# Mutational analysis of a nanobody designed against a bacterial archease

The starting design is a 115-residue nanobody (VHH) that sits against several strands of its target and an adjoining loop. The target is the protein archease, or possibly one domain of it, from a candidate phylum of bacteria. All structures and binding effects described here are computed, and however reasonable they seem, none has been measured.

Target sequence: MEYRLLDDTGDLGIEVKGEDFSKLFENLGNSIYDIMLKREDVFISKIERDTLKEDSLEDLLIKFSNMIIYKLECKRFVGKIVKADFKKSKKFFVVDYKIFGERFVPSRHFIKNVFKAATYHNFEMVEDEKYKKVKIYFDL

Starting nanobody sequence: QVQLQESGGGLVQPGGSLRLSCAASGSTSGIIFMGWYRQPPGKQREWVATITDDGMKVYADSVKGRFAISRDNAKNTVYLQMNDLKPEDTAVYYCNALRGDDVSWGQGTQVTVSS

Here is the predicted structure of the unmutated complex.
Amino acid sequence: MEYRLLDDTGDLGIEVKGEDFSKLFENLGNSIYDIMLKREDVFISKIERDTLKEDSLEDLLIKFSNMIIYKLECKRFVGKIVKADFKKSKKFFVVDYKIFGERFVPSRHFIKNVFKAATYHNFEMVEDEKYKKVKIYFDL
Amino acid sequence: QVQLQESGGGLVQPGGSLRLSCAASGSTSGIIFMGWYRQPPGKQREWVATITDDGMKVYADSVKGRFAISRDNAKNTVYLQMNDLKPEDTAVYYCNALRGDDVSWGQGTQVTVSS
């Protein structure tokens, strides 16, 4: 299990872990898609890829989460598999991502949850000796 | 206008191996990725594996460690090596390819895993 739902009123929160930051971003992206839609019904006929950069890891994680929401709501893109490569420079945190998926097909795809945004509310990030962990909450 | 032809299906015992081939013809320049799907009896088509034009390989969890996708660019052919086959791998296997915005599908090849 790559994520855990958090018991909180009004908003939906998730806790995600990864053994490194690249895996953390991958698990975060896959978990968001798993919550938003029925991933079993998504085929791979399209790749969405880009690079995101921010001055803090918190901002990058929130931006990455909102990018996924944006792609569904504004670009009609549904993801099946998320891959990510995280890099840290002296000044910036960077994630290169690839999302394998397809254009939304109303007759085949089922949306389980409609997210408005990933928020900073109750955001937590913990680095442990063995893994990285993040808690992120979403407006519905 | 990419045409895809699968081959290599058949009957195999549990624990056996098969190698599927998918030959692409027609307008094959600019293929972004090729991959395999399967449709088990009475079930919906499900994704198996994808290989991109830059060689990245992605697998469904159910086949990781048992199946291997590869490509021969000279022949415009993608392969699926299937090892340690199980009865639940029984399905019609379909190849697909993305070129631009157009997805092409093959006609399928039957794989049956039965004792």
């Amino acid at each position: 299990m790559e994520y855990r739902l958090l018991d909180d009123t009004g908003d939906l929160g998730i806790e995600v872990k990864g053994e490194d930051f690249s895996k953390l971003f991958e698990n975060l992206g896959n978990s968001i898609y798993d919550i938003m839609l029925k991933r079993e019904d998504v085929f791979i006929s399209k790749i969405e890829r880009d690079t995101l950069k921010e001055d803090s890891l918190e901002d990058l994680l929130i931006k990455f989460s909102n990018m996924i929401i944006y792609k569904l709501e504004c670009k009609r893109f549904v993801g099946k598999i998320v891959k990510a490569d995280f890099k840290k420079s002296k000044k910036f945190f960077v994630v290169d991502y690839k999302i394998f998926g397809e254009r939304f097909v109303p007759s085949r795809h089922f949306i389980k949850n409609v997210f408005k945004a990933a928020t900073y509310h109750n955001f937590e990030m913990v680095e442990d000796e063995k893994y990285k962990k993040v808690k992120i909450y979403f407006d519905l | 206008q990419v045409q895809l032809q699968e081959s290599g299906g058949g009957l195999v015992q549990p624990g056996g191996s098969l190698r599927l081939s998918c030959a692409a013809s027609g307008s094959t320049s600019g293929i972004i990725f090729m991959g395999w799907y399967r449709q088990p009896p009475g079930k919906q088509r499900e994704w198996v594996a994808t290989i991109t034009d830059d060689g990245m390989k992605v697998y469904a969890d159910s086949v990781k460690g048992r199946f291997a996708i590869s490509r021969d660019n000279a022949k415009n052919t993608v392969y699926l090596q299937m090892n340690d086959l199980k009865p639940e791998d029984t399905a019609v296997y379909y190849c697909n390819a993305l070129r631009g915005d157009d997805v092409s599908w093959g006609q399928g090849t039957q794989v049956t895993v039965s004792s």

Residues are numbered sequentially along each chain, not by an antibody convention. In CDR1, the nanobody's Phe33 lies along the target segment from Ile44 to Ile47. From the framework, Tyr37 rests against target Phe43 and forms a hydrogen bond to the backbone of target Ile44, while Trp47 meets target Ile44, Lys80 and Ile81. In CDR2, Thr52 contacts target Phe100, Asp54 forms a salt bridge with target Lys98, Met56 lies against target Lys83, Lys98 and Phe100, and Val58 touches target Ile81. Each design below makes one mutation in the current lead, initially this starting nanobody, and is compared with that lead.

1. The first design has aspartate in place of Leu98, a CDR3 residue that only grazes target Ser45 and Lys46. The mutation is predicted to be deleterious, and the starting design remains the lead. The complex can no longer be modelled with confidence, so no new contacts can be described. One possible explanation is that a charged group is costly to shield from water here, even with a target lysine nearby.

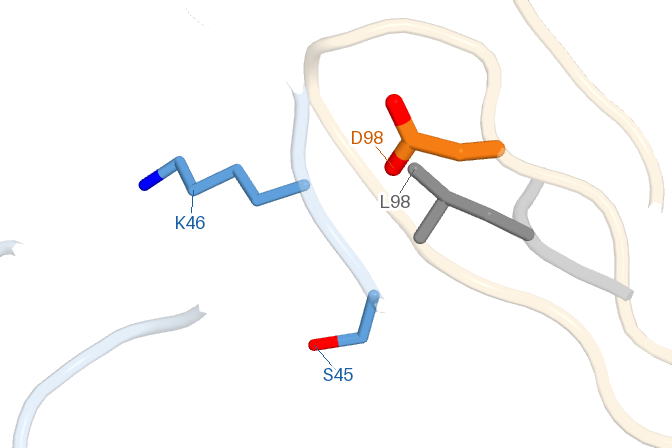
Aspartate in place of nanobody Leu98 beside target Ser45 and Lys46, with the old side chain gray, the new one orange and target residues blue, as in all the close-ups. The close-ups each come from a single predicted structure, whose polar contacts are dashed; the description keeps to bonds found in a majority of the models.

2. Leucine is introduced in place of Ile32, which in CDR1 makes only faint contact with target Ile47. The effect is predicted to be neutral, and the mutation is not kept. Leu32 rests more fully on that isoleucine, and the nanobody's Leu98 settles against target Lys46. These added contacts bring no evident advantage, and the two hydrophobic isomers seem interchangeable here.

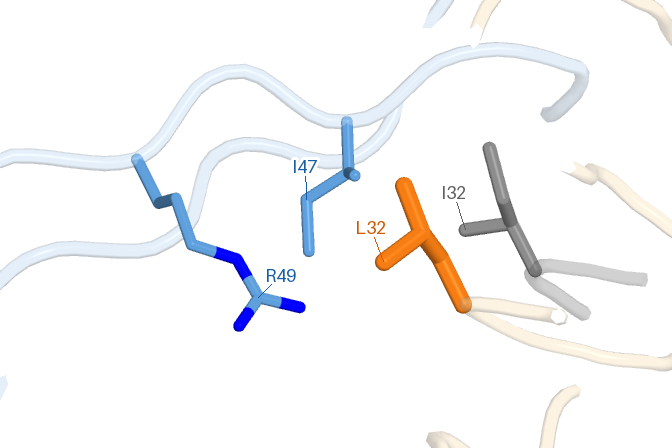
Leucine in place of nanobody Ile32, with target Ile47 and Arg49.

3. This design carries lysine in place of Arg99, a CDR3 residue with no persistent contact with the target. The exchange is predicted to be tolerated, leaving the lead unchanged. The lysine also stays clear of the target, and keeping a positive charge outside the interface presumably alters little.

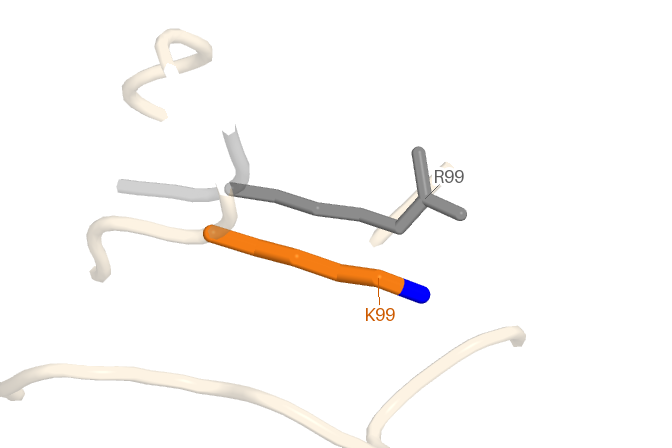
Lysine in place of nanobody Arg99, with no target residue near enough to be drawn.

4. Also in CDR3, serine is put in place of Val103, which brushes target Ser45. The design is predicted to bind about as tightly as the current lead and is not carried forward. Ser103 brushes the same residue, while the contact between nanobody Val58 and target Ile81 lapses. Position 103 appears too peripheral for its hydrophobicity to matter.

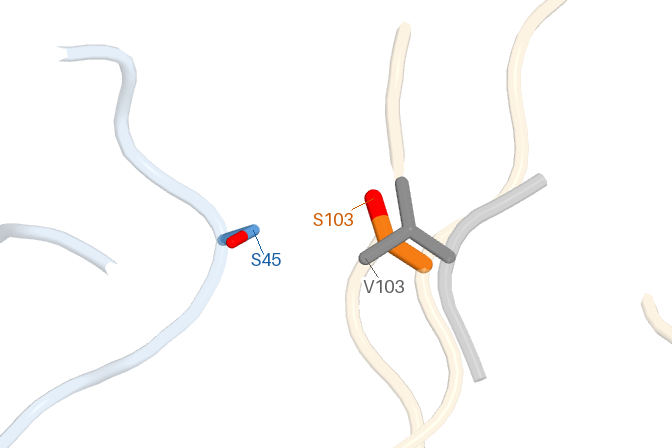
Serine in place of nanobody Val103, with target Ser45.

5. Lysine is placed in CDR1 in place of Phe33, whose ring spans target Ile44, Ser45, Lys46 and Ile47. This mutation is predicted to be severely damaging and is discarded. No reliable binding arrangement emerges. A likely reason is that a nonpolar side chain covering the target's isoleucines has given way to a positive charge, which would also lie close to target Lys46.

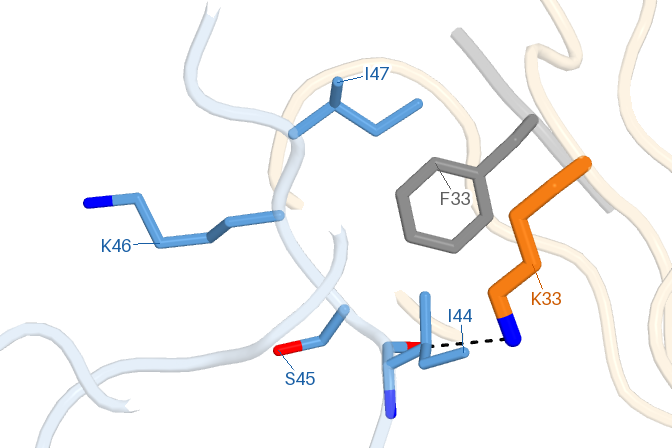
Lysine in place of nanobody Phe33, with target Ile44, Ser45, Lys46 and Ile47.

6. The next design has glutamate in place of Met56, the CDR2 residue lying against target Lys83, Lys98 and Phe100. It is predicted to bind far more tightly and becomes the current lead. Glu56 still lies alongside both lysines and now forms salt bridges with them, although it leaves Phe100. Elsewhere, nanobody Thr50 meets target Phe100, and nanobody Asp53 pairs with target Arg49. The gain probably reflects charge complementarity: methionine offers the lysines only a nonpolar surface, whereas glutamate has a similar reach and ends in a negative charge.

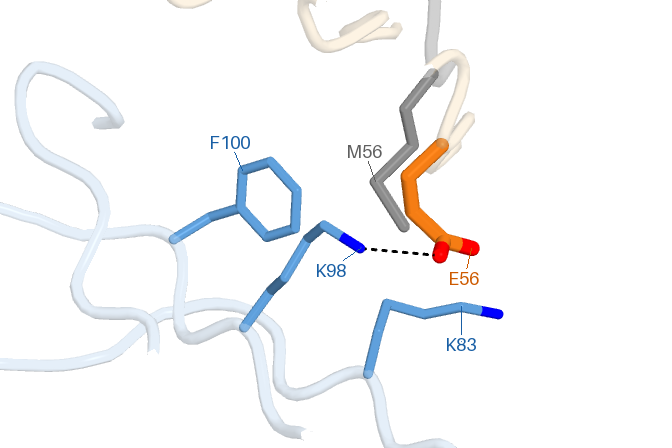
Glutamate in place of nanobody Met56, with target Lys83, Lys98 and Phe100.

7. With Glu56 retained, isoleucine is tested in place of Val58, which in this lead contacts target Ile81, Lys83 and Phe100. The mutation is predicted to be neutral and is not adopted. Ile58 touches the same residues, suggesting that this largely nonpolar patch has room for an extra carbon but gains nothing from it.

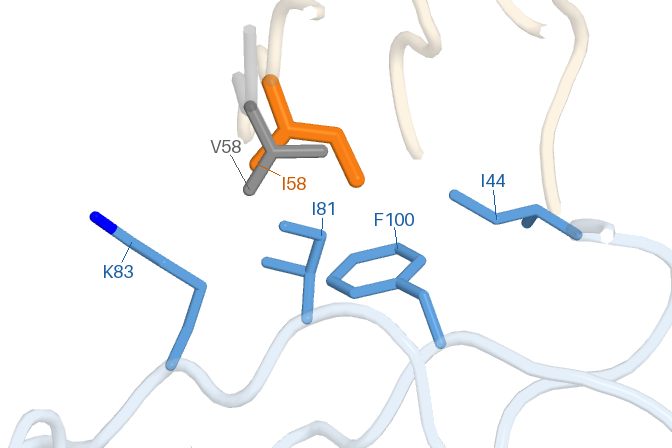
Isoleucine in place of nanobody Val58, with target Ile44, Ile81, Lys83 and Phe100.

8. Valine is introduced in place of Leu98, which now lies in loose contact with target Ser45, Lys46 and Ile47. The change is predicted to be beneficial, and this design, carrying Glu56 and Val98, becomes the current lead. Val98 sits firmly against target Ser45. The nanobody's framework residues Arg45 and Trp105 reach target Phe43, and its Thr50 moves from target Phe100 to Ile44. The salt bridge between nanobody Asp53 and target Arg49 is lost, as is the close packing of Glu56 against target Lys83. A shorter side chain may let the framework settle closer to the target loop, and the contrast with aspartate suggests that it must be uncharged as well as compact.

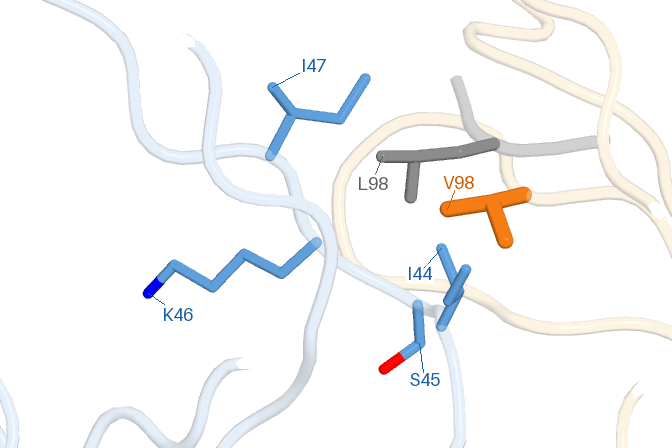
Valine in place of nanobody Leu98, with target Ile44, Ser45, Lys46 and Ile47.

9. This design has aspartate in place of Thr52, a CDR2 residue resting on target Phe100. The mutation is predicted to be tolerated, without improving on the current lead, and is set aside. Asp52 trades that contact for a salt bridge with target Lys98. Nanobody Asp54 pairs with target Arg49, and nanobody Thr50 and Glu56 regain their contacts with target Phe100 and Lys83, respectively, but nanobody Trp105 leaves target Phe43. The gains and losses may cancel, and another acid may add little where Glu56 already engages the same lysine.

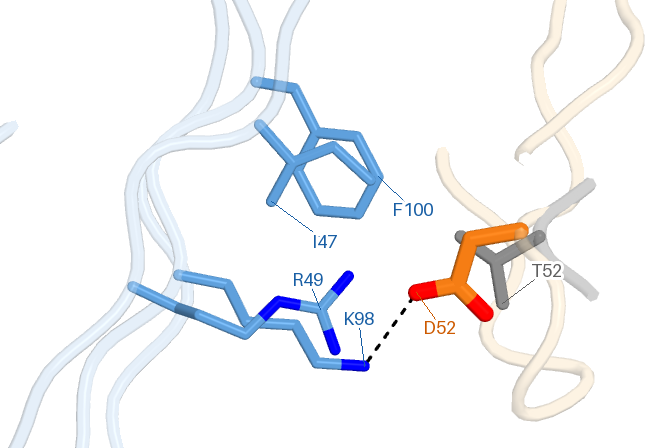
Aspartate in place of nanobody Thr52, with target Ile47, Arg49, Lys98 and Phe100.

10. Asparagine is tried in place of Val103, which still only skims target Ser45. The effect is predicted to be neutral, and valine stays. Asn103 makes the same marginal contact, supporting the inference from serine that this position contributes little.

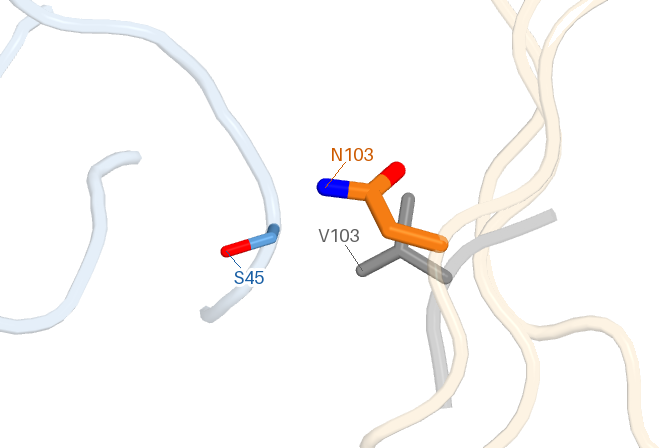
Asparagine in place of nanobody Val103, with target Ser45.

11. Glutamine is put in place of Val58, which in the current lead lies against target Ile81 and Phe100. The design is predicted to bind more weakly and is not kept. Gln58 retains only the contact with Ile81, and the nanobody shifts on the target. Its Phe33 leaves target Ser45, Lys46 and Ile47 for Ile81 and Phe100, and its Ile32 also reaches Phe100. Since isoleucine is accepted at position 58, a longer, polar side chain is probably a poorer match for this hydrophobic patch than a branched, nonpolar one.

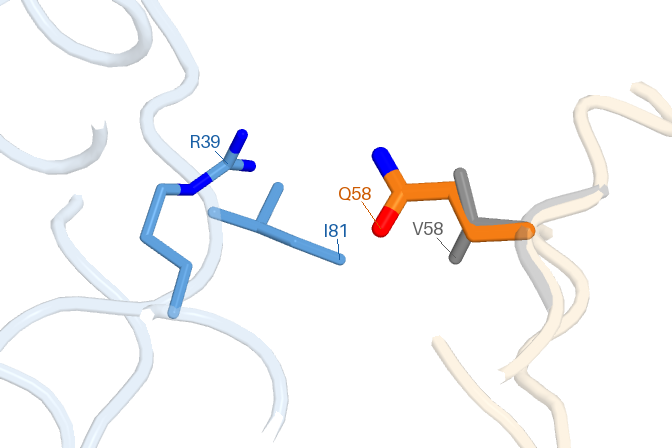
Glutamine in place of nanobody Val58, with target Arg39 and Ile81 and the previous binder superimposed on this design's pose.

12. Phenylalanine is introduced in place of Thr52, the neighbour of target Phe100. This mutation is predicted to be strongly deleterious, and the lead is unchanged. The new ring contacts target Ile81, Lys83 and Phe100. Nanobody Phe33 gains target Phe100 but loses Lys46, nanobody Val103 presses closer to target Ser45, and nanobody Trp47 parts from target Ile44. Glu56 gains a salt bridge with target Lys83 while losing the one with Lys98. Given that threonine and aspartate both fit, the ring's bulk probably displaces neighbouring interactions worth more than those it creates.

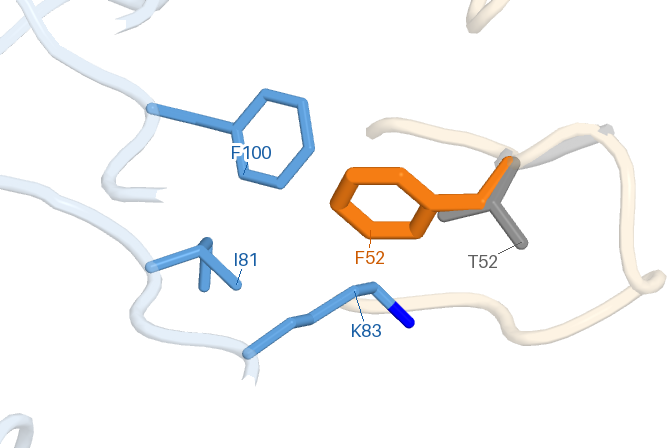
Phenylalanine in place of nanobody Thr52, with target Ile81, Lys83 and Phe100 and the previous binder superimposed on this design's pose.

13. The following design has tryptophan in place of Thr50, a CDR2 residue in contact with target Ile44. It is predicted to bind far more weakly and is discarded. The modelling gives no dependable placement for the nanobody. The space occupied by threonine is plausibly too small for an indole ring, however hydrophobic the surroundings.

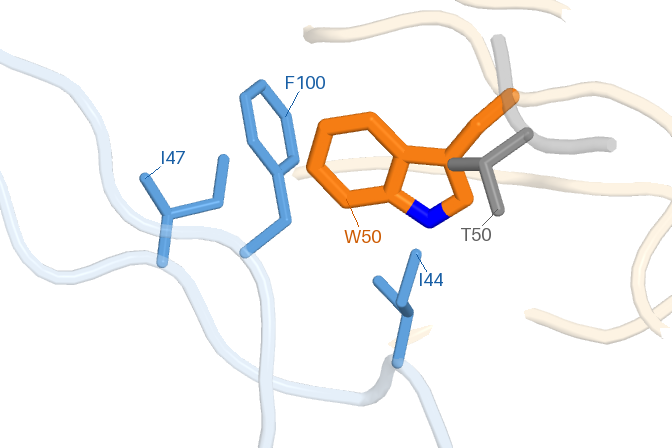
Tryptophan in place of nanobody Thr50, with target Ile44, Ile47 and Phe100.

14. Tyrosine is then tested in place of Thr50, at the same contact with target Ile44. The mutation is predicted to be highly damaging, so threonine is retained. The nanobody adopts a different binding arrangement, with Tyr50 against target Lys80 and Ile81. Together with the tryptophan result, this suggests that the existing interface cannot close around a large aromatic residue here.

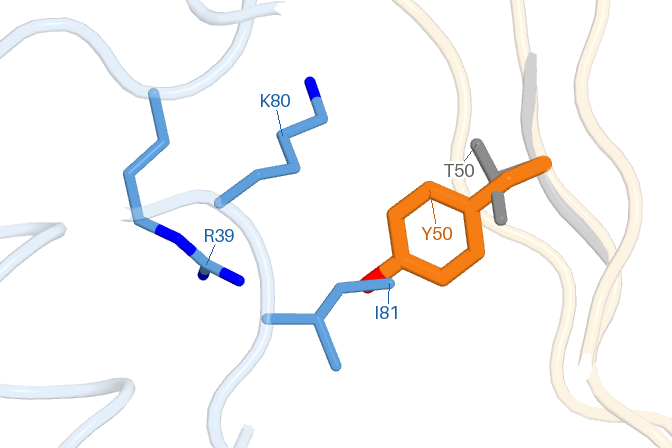
Tyrosine in place of nanobody Thr50, with target Arg39, Lys80 and Ile81 and the previous binder superimposed on this design's pose.

15. Leucine is introduced in place of Phe33, which in the current lead lies along target Ser45, Lys46 and Ile47. The change is predicted to be advantageous, and the design becomes the lead. Leu33 keeps the contacts with Ser45 and Ile47 and gives up Lys46. The contacts alone do not explain the gain. Leucine may simply fit the strand more comfortably while preserving the nonpolar character that lysine lacks.

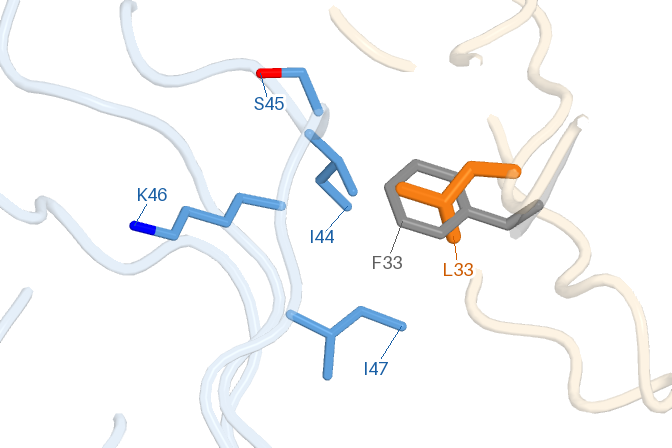
Leucine in place of nanobody Phe33, with target Ile44, Ser45, Lys46 and Ile47.

The best design overall has leucine in place of Phe33, glutamate in place of Met56 and valine in place of Leu98. Its interface is modelled with confidence, and it is predicted to bind far more tightly than the starting nanobody.

Final nanobody sequence: QVQLQESGGGLVQPGGSLRLSCAASGSTSGIILMGWYRQPPGKQREWVATITDDGEKVYADSVKGRFAISRDNAKNTVYLQMNDLKPEDTAVYYCNAVRGDDVSWGQGTQVTVSS

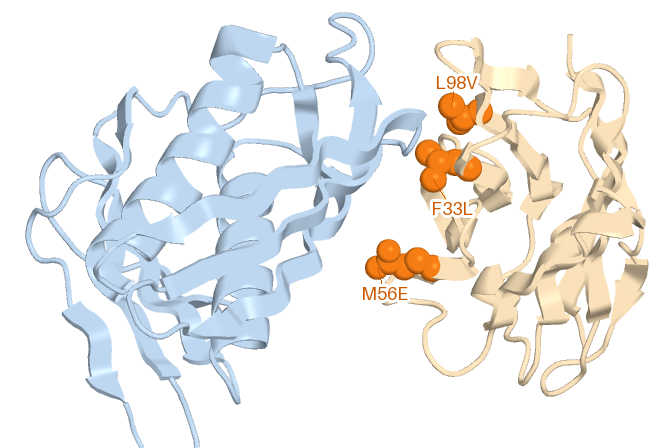
The whole final complex, with the target pale blue, the nanobody pale orange and the side chains that differ from the start shown as orange spheres.

For this target, the predictions favor a close, largely nonpolar fit with a well-placed negative charge. The nanobody framework holds the target loop: Tyr37, Arg45 and Trp105 gather around target Phe43, Tyr37 hydrogen-bonds to the backbone of target Ile44, and Trp47 covers target Ile44, Lys80 and Ile81. These framework residues are not varied, so their importance is inferred from the structure alone. Along the adjoining strand, modest hydrophobic side chains are preferred, with nanobody Leu33 against target Ser45 and Ile47, and nanobody Val98 against target Ser45. The largest predicted gain comes from glutamate at nanobody position 56, which in the final model pairs with target Lys98 and rests on Phe100. Nanobody position 58 suits valine or isoleucine against target Ile81 and Phe100, while positions 50 and 52 appear to need small residues beside target Ile44 and Phe100, respectively.

The predictions argue against bulky aromatics at nanobody positions 50 and 52, lysine at 33, aspartate at 98 and glutamine at 58. The mutations tried at positions 32, 99 and 103 make little difference, and additional contacts or salt bridges do not by themselves mean tighter predicted binding.